Mutating a minibinder against ribosomal protein eL18

The target was the archaeal large ribosomal subunit protein eL18.

Target sequence: MGVNEKDKREKLALEMKKAAVENDSRFWGDIAKRIRKSKDNLAEVNIGKISRFAATDDTVVVPGVVLGSGRIEEPVKVAALYFSKSARSKIEEAGGKAMTLEELMKENSKGTKVKIIG

Starting binder sequence: SVRVDFEMKEKDLEKLVKELENVKEWKVIVEKFRPGESLNPMIEIKDKEGNEANLVFESLNGKVRLWIFDSKLLEKILKFVLERIKSKPKVERR

Every structure and outcome described here was predicted by computation, and none was measured in an experiment.

Round 1 introduced E44Y/E58Y into the binder. Glu44 had only grazed target Lys85, while Glu58 had formed a salt bridge with target Arg9 and a hydrogen bond with target Tyr82. The variant was expected to be a much weaker binder and was dropped. It could not be placed reliably on the target, possibly because neutral tyrosine could not replace the charge opposite Arg9.

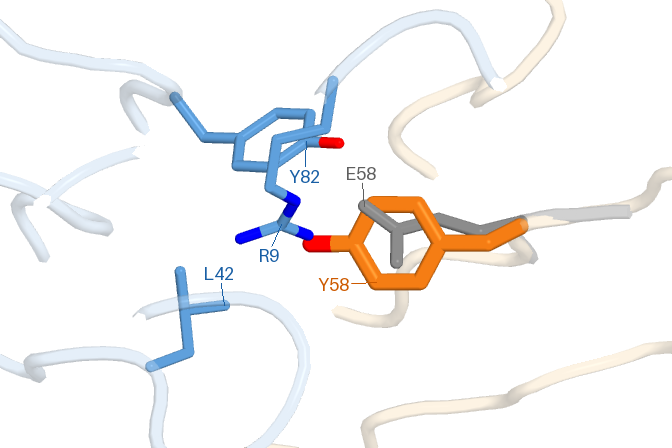
E58Y is shown with target Arg9, Leu42 and Tyr82, the old side chain in gray, the new one in orange and the target residues in blue. Here and below, any dashes link polar atoms that lie close in one sampled model; the text goes by what most predictions agree on, which may be fewer bonds.

Round 2 tried F33H/I43S, at loop and strand positions that had no steady target contact. This pair was expected to give a stronger binder, and the variant became the working design. Neither new residue made a steady contact, but the binder shifted: its Arg3 paired with target Glu44 and its Asp5 met target Lys39, while some hydrogen bonds were lost. The benefit was presumably indirect.

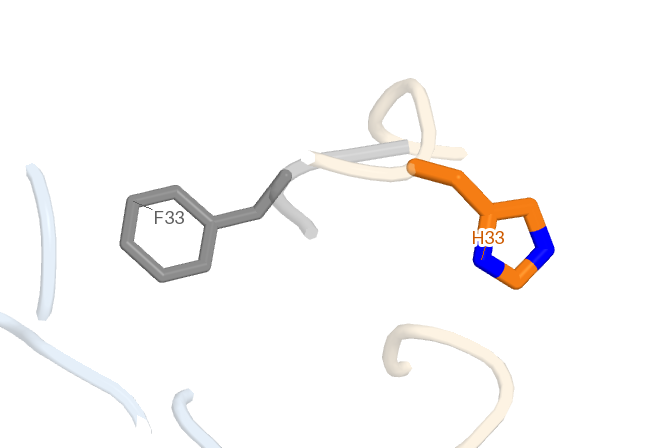
F33H is shown, with no target residue near enough to draw.

Round 3 combined N54L/G62M/F69I. Binder Asn54 had rested on target Leu67, Gly62 had brushed target Glu5, and Phe69 had covered target Glu44, Val65 and Leu67. The prediction was a much weaker binder, with no dependable pose. Isoleucine may have been too small to replace the ring on this largely hydrophobic patch, though the other mutations could also have been responsible.

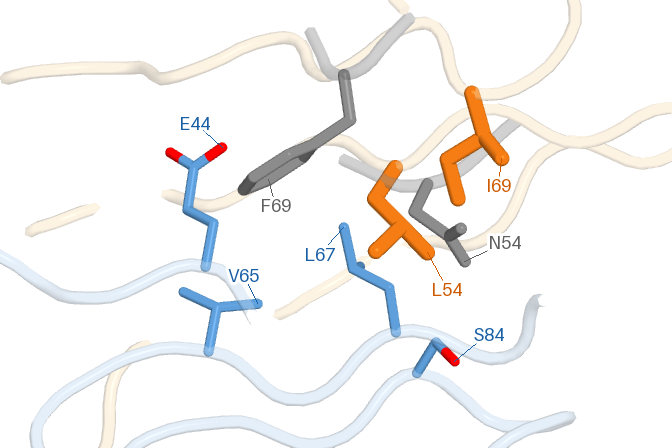
F69I and N54L are shown with target Glu44, Val65, Leu67 and Ser84.

Round 4 lengthened two binder loop residues with N40Q/N61Q. Asn40 had lightly touched target Lys8 and Tyr82, and Asn61 had skimmed target Glu5, Lys6 and Asp7. The result was expected to be a much weaker binder. No reliable complex emerged, which such faint contacts did not explain. Asparagine often supports turns that glutamine suits less well, so loop shape may have suffered.

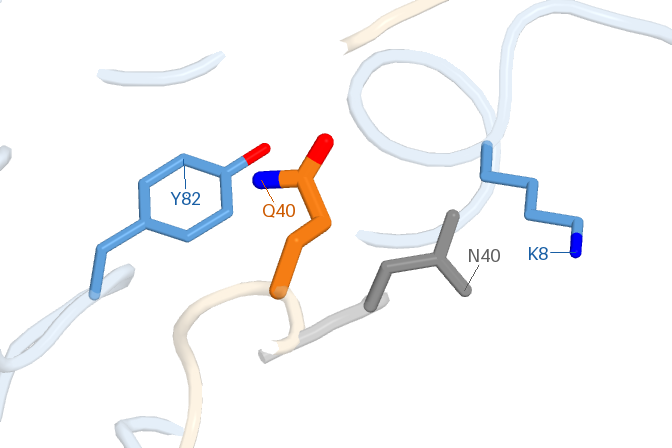
N40Q is shown with target Lys8 and Tyr82.

Round 5 altered one binder loop with R34K/G36A/L39N. Arg34 had lain near the like charge of target Arg88, Gly36 had grazed target Glu102, and Leu39 had nestled among target Lys8, Arg9, Leu12, Leu81 and Tyr82. A much weaker binder was predicted. In a shifted pose, Asn39 hydrogen-bonded to target Arg88, and Lys34 and Ala36 made no steady contact. A polar amide probably suited the greasy site around Leu39 poorly.

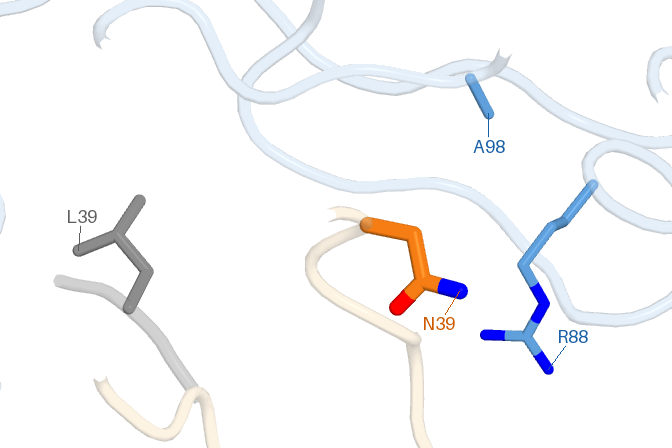
L39N is shown with target Arg88 and Ala98.

Round 6 tested I29Y/L39I/N54L. Binder Ile29 had just reached target Lys85, Leu39 had filled the site by target Leu12 and Leu81, and Asn54 had touched target Leu67. The variant was expected to be a much weaker binder and had no trustworthy pose. The site may require leucine's particular shape, but N54L, shared with round 3, was also a suspect.

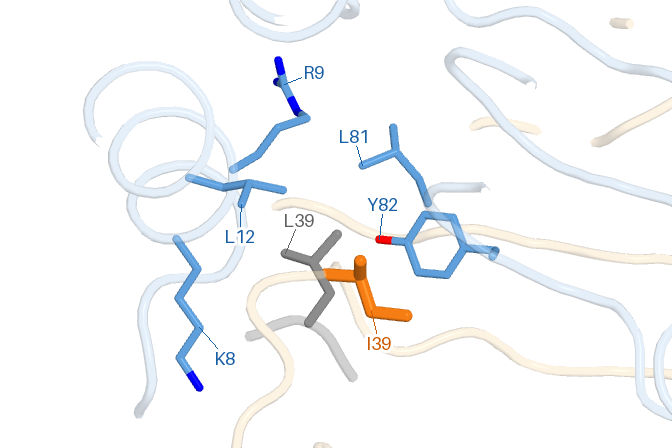
L39I is shown with target Lys8, Arg9, Leu12, Leu81 and Tyr82.

Round 7 made E31Y/S59D. Both binder residues had been marginal, Glu31 beside target Lys85 and Ser59 beside target Glu5, Asp7 and Lys8. Predicted binding was essentially unchanged, and the working design stayed as it was. Tyr31 now leaned on target Lys85 and Asp59 on target Lys6, but gains and losses across the interface apparently cancelled.

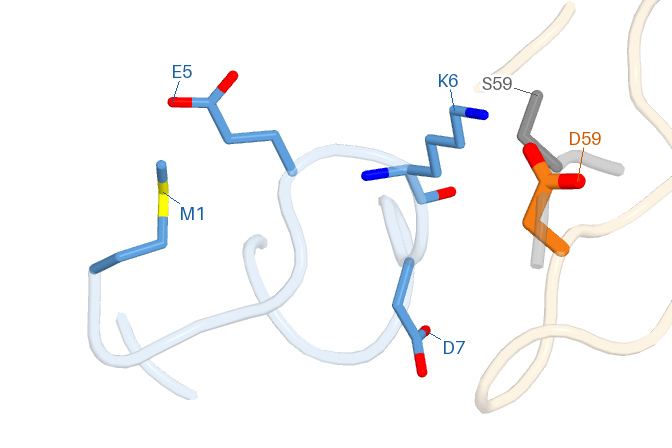
S59D is shown with target Met1, Glu5, Lys6 and Asp7.

Round 8 replaced three binder glutamates through E37H/E44R/E92K. Glu37 had lain against target Thr100, Glu44 had grazed target Lys85, and Glu92 had sat near the like charge of target Asp40. This was expected to be a weaker binder. The pose moved, and Lys92 formed a salt bridge with target Asp40, but His37 only brushed target Lys8 and Arg44 pressed against target Lys85. That repulsion may have helped outweigh the new bridge.

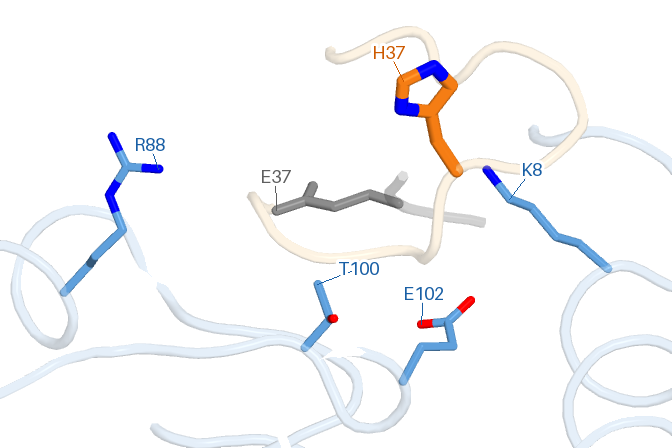
E37H is shown with target Lys8, Arg88, Thr100 and Glu102.

Round 9 introduced D12E/F57T/L60T. Asp12, in the binder's first helix, and Phe57, in its fourth strand, had made no steady contact, while Leu60 had rested on target Asp7. The variant was expected to be a stronger binder and became the working design. Glu12 stayed out of contact, but Thr57 touched target Val3 and paired its backbone with target Asn4, and Thr60 hydrogen-bonded to target Asp7 and Lys37. In the shifted pose, target Met1 settled against binder Val17, Leu20, Val30 and Ser43. Threonine, which is small, polar and comfortable in strands, plausibly let the target's N-terminal tail lie along the binder, although no mutation was tested alone.

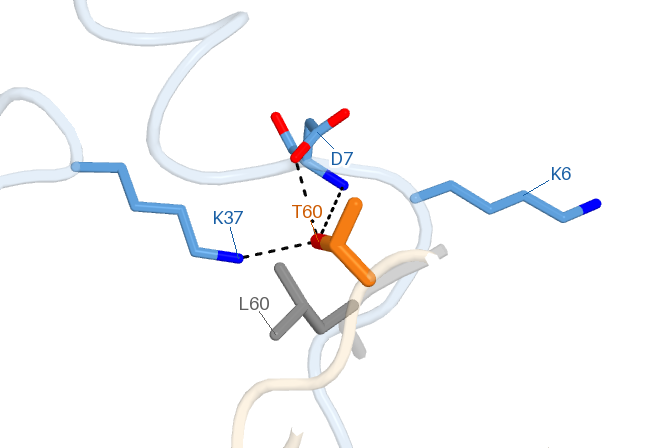
L60T is shown with target Lys6, Asp7 and Lys37.

Round 10 applied E10Q/L13F/F69I. Binder Glu10 had been near the like charge of target Glu5, Leu13 had skimmed target Val3, and Phe69 had spanned target Glu44, Val65 and Leu67. A much weaker binder was expected. Gln10 and Phe13 made no steady contact, Ile69 missed target Val65, and the pose changed so that binder Val17 and Leu20 lost target Met1. Both the smaller side chain at 69 and the loosened tail could have contributed.

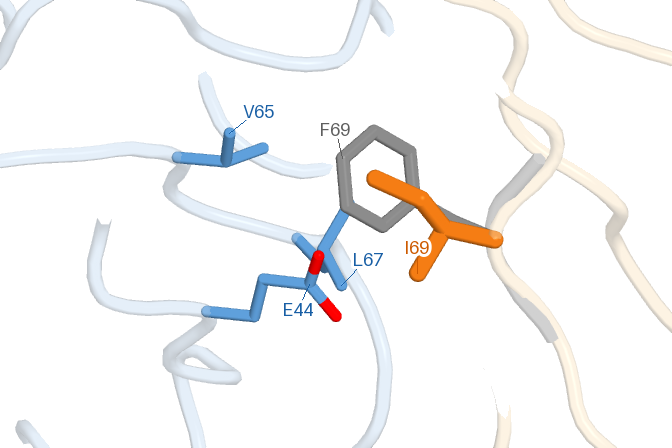
F69I is shown with target Glu44, Val65 and Leu67.

Round 11 tried V30K/E31Q/E92D. Binder Val30 had touched target Met1, Glu31 had lain on target Lys85 and formed a salt bridge with target Arg88, and Glu92 had hydrogen-bonded to target Asn41. The variant was expected to be a much weaker binder, and its placement was uncertain. Possible causes included a charge beside the hydrophobic methionine, the loss of a salt bridge and a shorter reach at position 92.

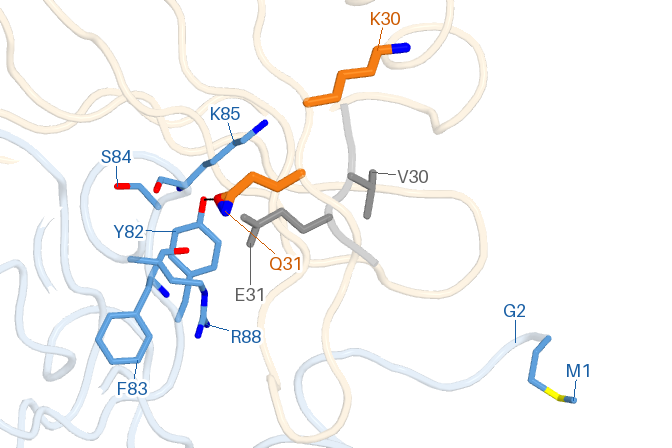
E31Q and V30K are shown with target residues including Met1, Lys85 and Arg88.

Round 12 combined M42Y/T57D/S59E. Binder Met42 had sat among target Val65, Leu67, Tyr82, Phe83 and Ser84. Thr57 had made a backbone hydrogen bond to target Asn4, as had Ser59 to target Asn4 and Lys6. The prediction was a much weaker binder with no credible pose. Tyrosine may have crowded the site that flexible methionine fitted, and aspartate, a poor strand former, may have disturbed the tail pairing.

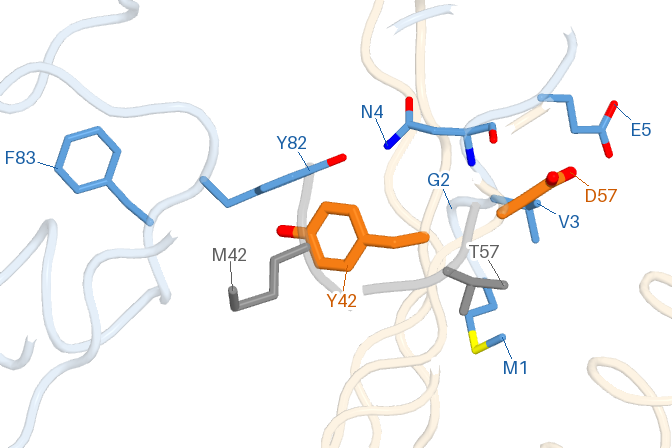
M42Y and T57D are shown with target residues including Val3, Asn4, Tyr82 and Phe83.

Round 13 made S43I/T57F/E58Q, which restored two starting residues. Binder Ser43 had contacted target Met1 and Gly2, Thr57 had held target Val3 and Asn4, and Glu58 had bonded to target Arg9 and Tyr82. This was expected to be a much weaker binder. Ile43 lost steady contact, Phe57 only brushed the tail, and Gln58 lay against target Glu5 instead of its former partners. Bulkier residues probably displaced the tail, but their effect could not be separated from the lost salt bridge.

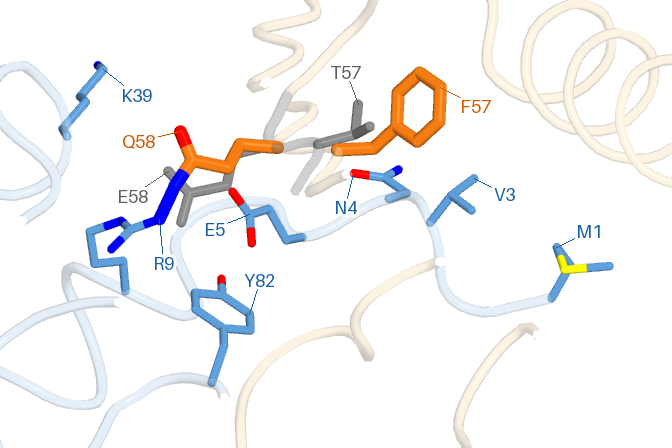
E58Q and T57F are shown with target residues including Val3, Asn4, Glu5, Arg9 and Tyr82.

Round 14 placed lysines in the binder with E37K/N54K/F69K. Glu37 had touched target Thr100, while Asn54 and Phe69 had shared the patch around target Leu67. A much weaker binder was predicted, without a reliable complex. Burying charged groups against that nonpolar surface would likely have been costly.

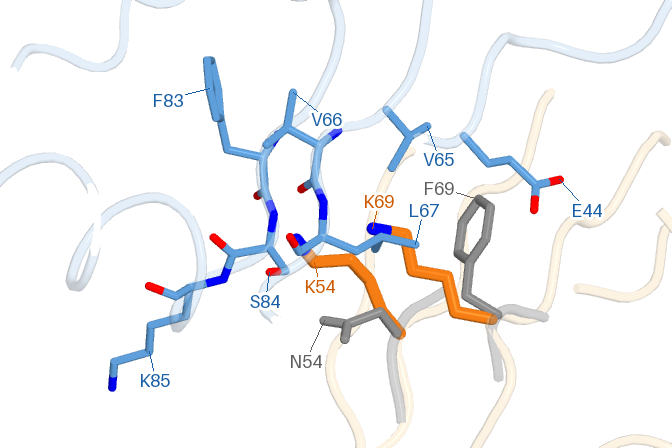
F69K and N54K are shown with target residues including Glu44, Val65 and Leu67.

Round 15 tested E44L/E58R. Binder Glu44 had scarcely reached target Lys85, whereas Glu58 had engaged target Arg9 and Tyr82. The variant was expected to be a much weaker binder and could not be positioned with confidence. Arginine at 58 would have faced another positive charge, and the tyrosine and glutamine results also fitted a preference for an acid there.

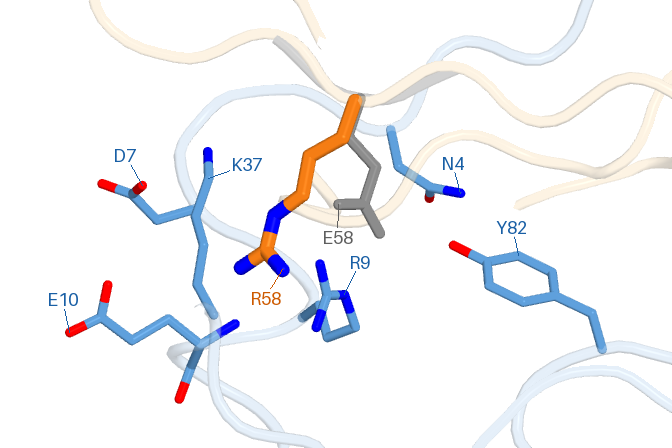
E58R is shown with target residues including Arg9, Lys37 and Tyr82.

Round 16 introduced V17W/N40S. Binder Val17 had touched target Met1, and Asn40 had contacted target Gly2, Val3 and Asn4. The variant was expected to bind about as well as the working design and was not adopted. Trp17 reached both Met1 and Val3 of the target, while Ser40 kept only the backbone hydrogen bond to target Asn4. Extra packing may have offset the lost contacts.

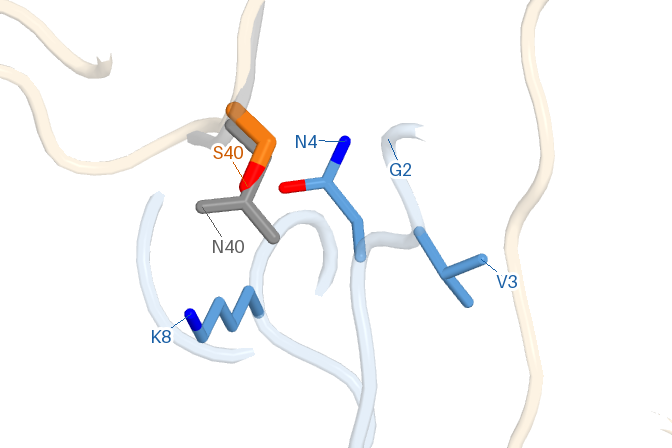
N40S is shown with target Gly2, Val3, Asn4 and Lys8.

The best design overall came from round 9 and carried D12E/F33H/I43S/F57T/L60T. It was expected to be a much stronger binder than the starting design, and its interface was modelled with confidence.

Final binder sequence: SVRVDFEMKEKELEKLVKELENVKEWKVIVEKHRPGESLNPMSEIKDKEGNEANLVTESTNGKVRLWIFDSKLLEKILKFVLERIKSKPKVERR

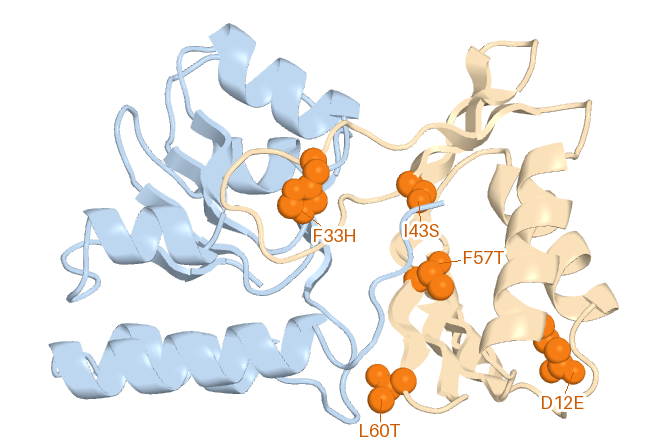
The final complex is shown with the target in pale blue, the binder in pale orange and the side chains that differ from the start as orange spheres.

The predictions favored a binder with well-fitted hydrophobic side chains: Leu39 by target Leu12, Leu81 and Tyr82, and Met42 and Phe69 over target Val65 and Leu67. They also favored an acid at binder position 58, opposite target Arg9. The target's N-terminal tail was best held by small polar residues at binder positions 43, 57, 59 and 60, largely through hydrogen bonds involving the backbone, with nonpolar residues at 17, 20 and 30 around target Met1. Because mutations always came in groups, these preferences remained inferences. On that evidence, the changes to avoid were polar or reshaped side chains at the hydrophobic anchors, loss of the negative charge at 58, and bulky residues at 43 and 57 in the path of the tail.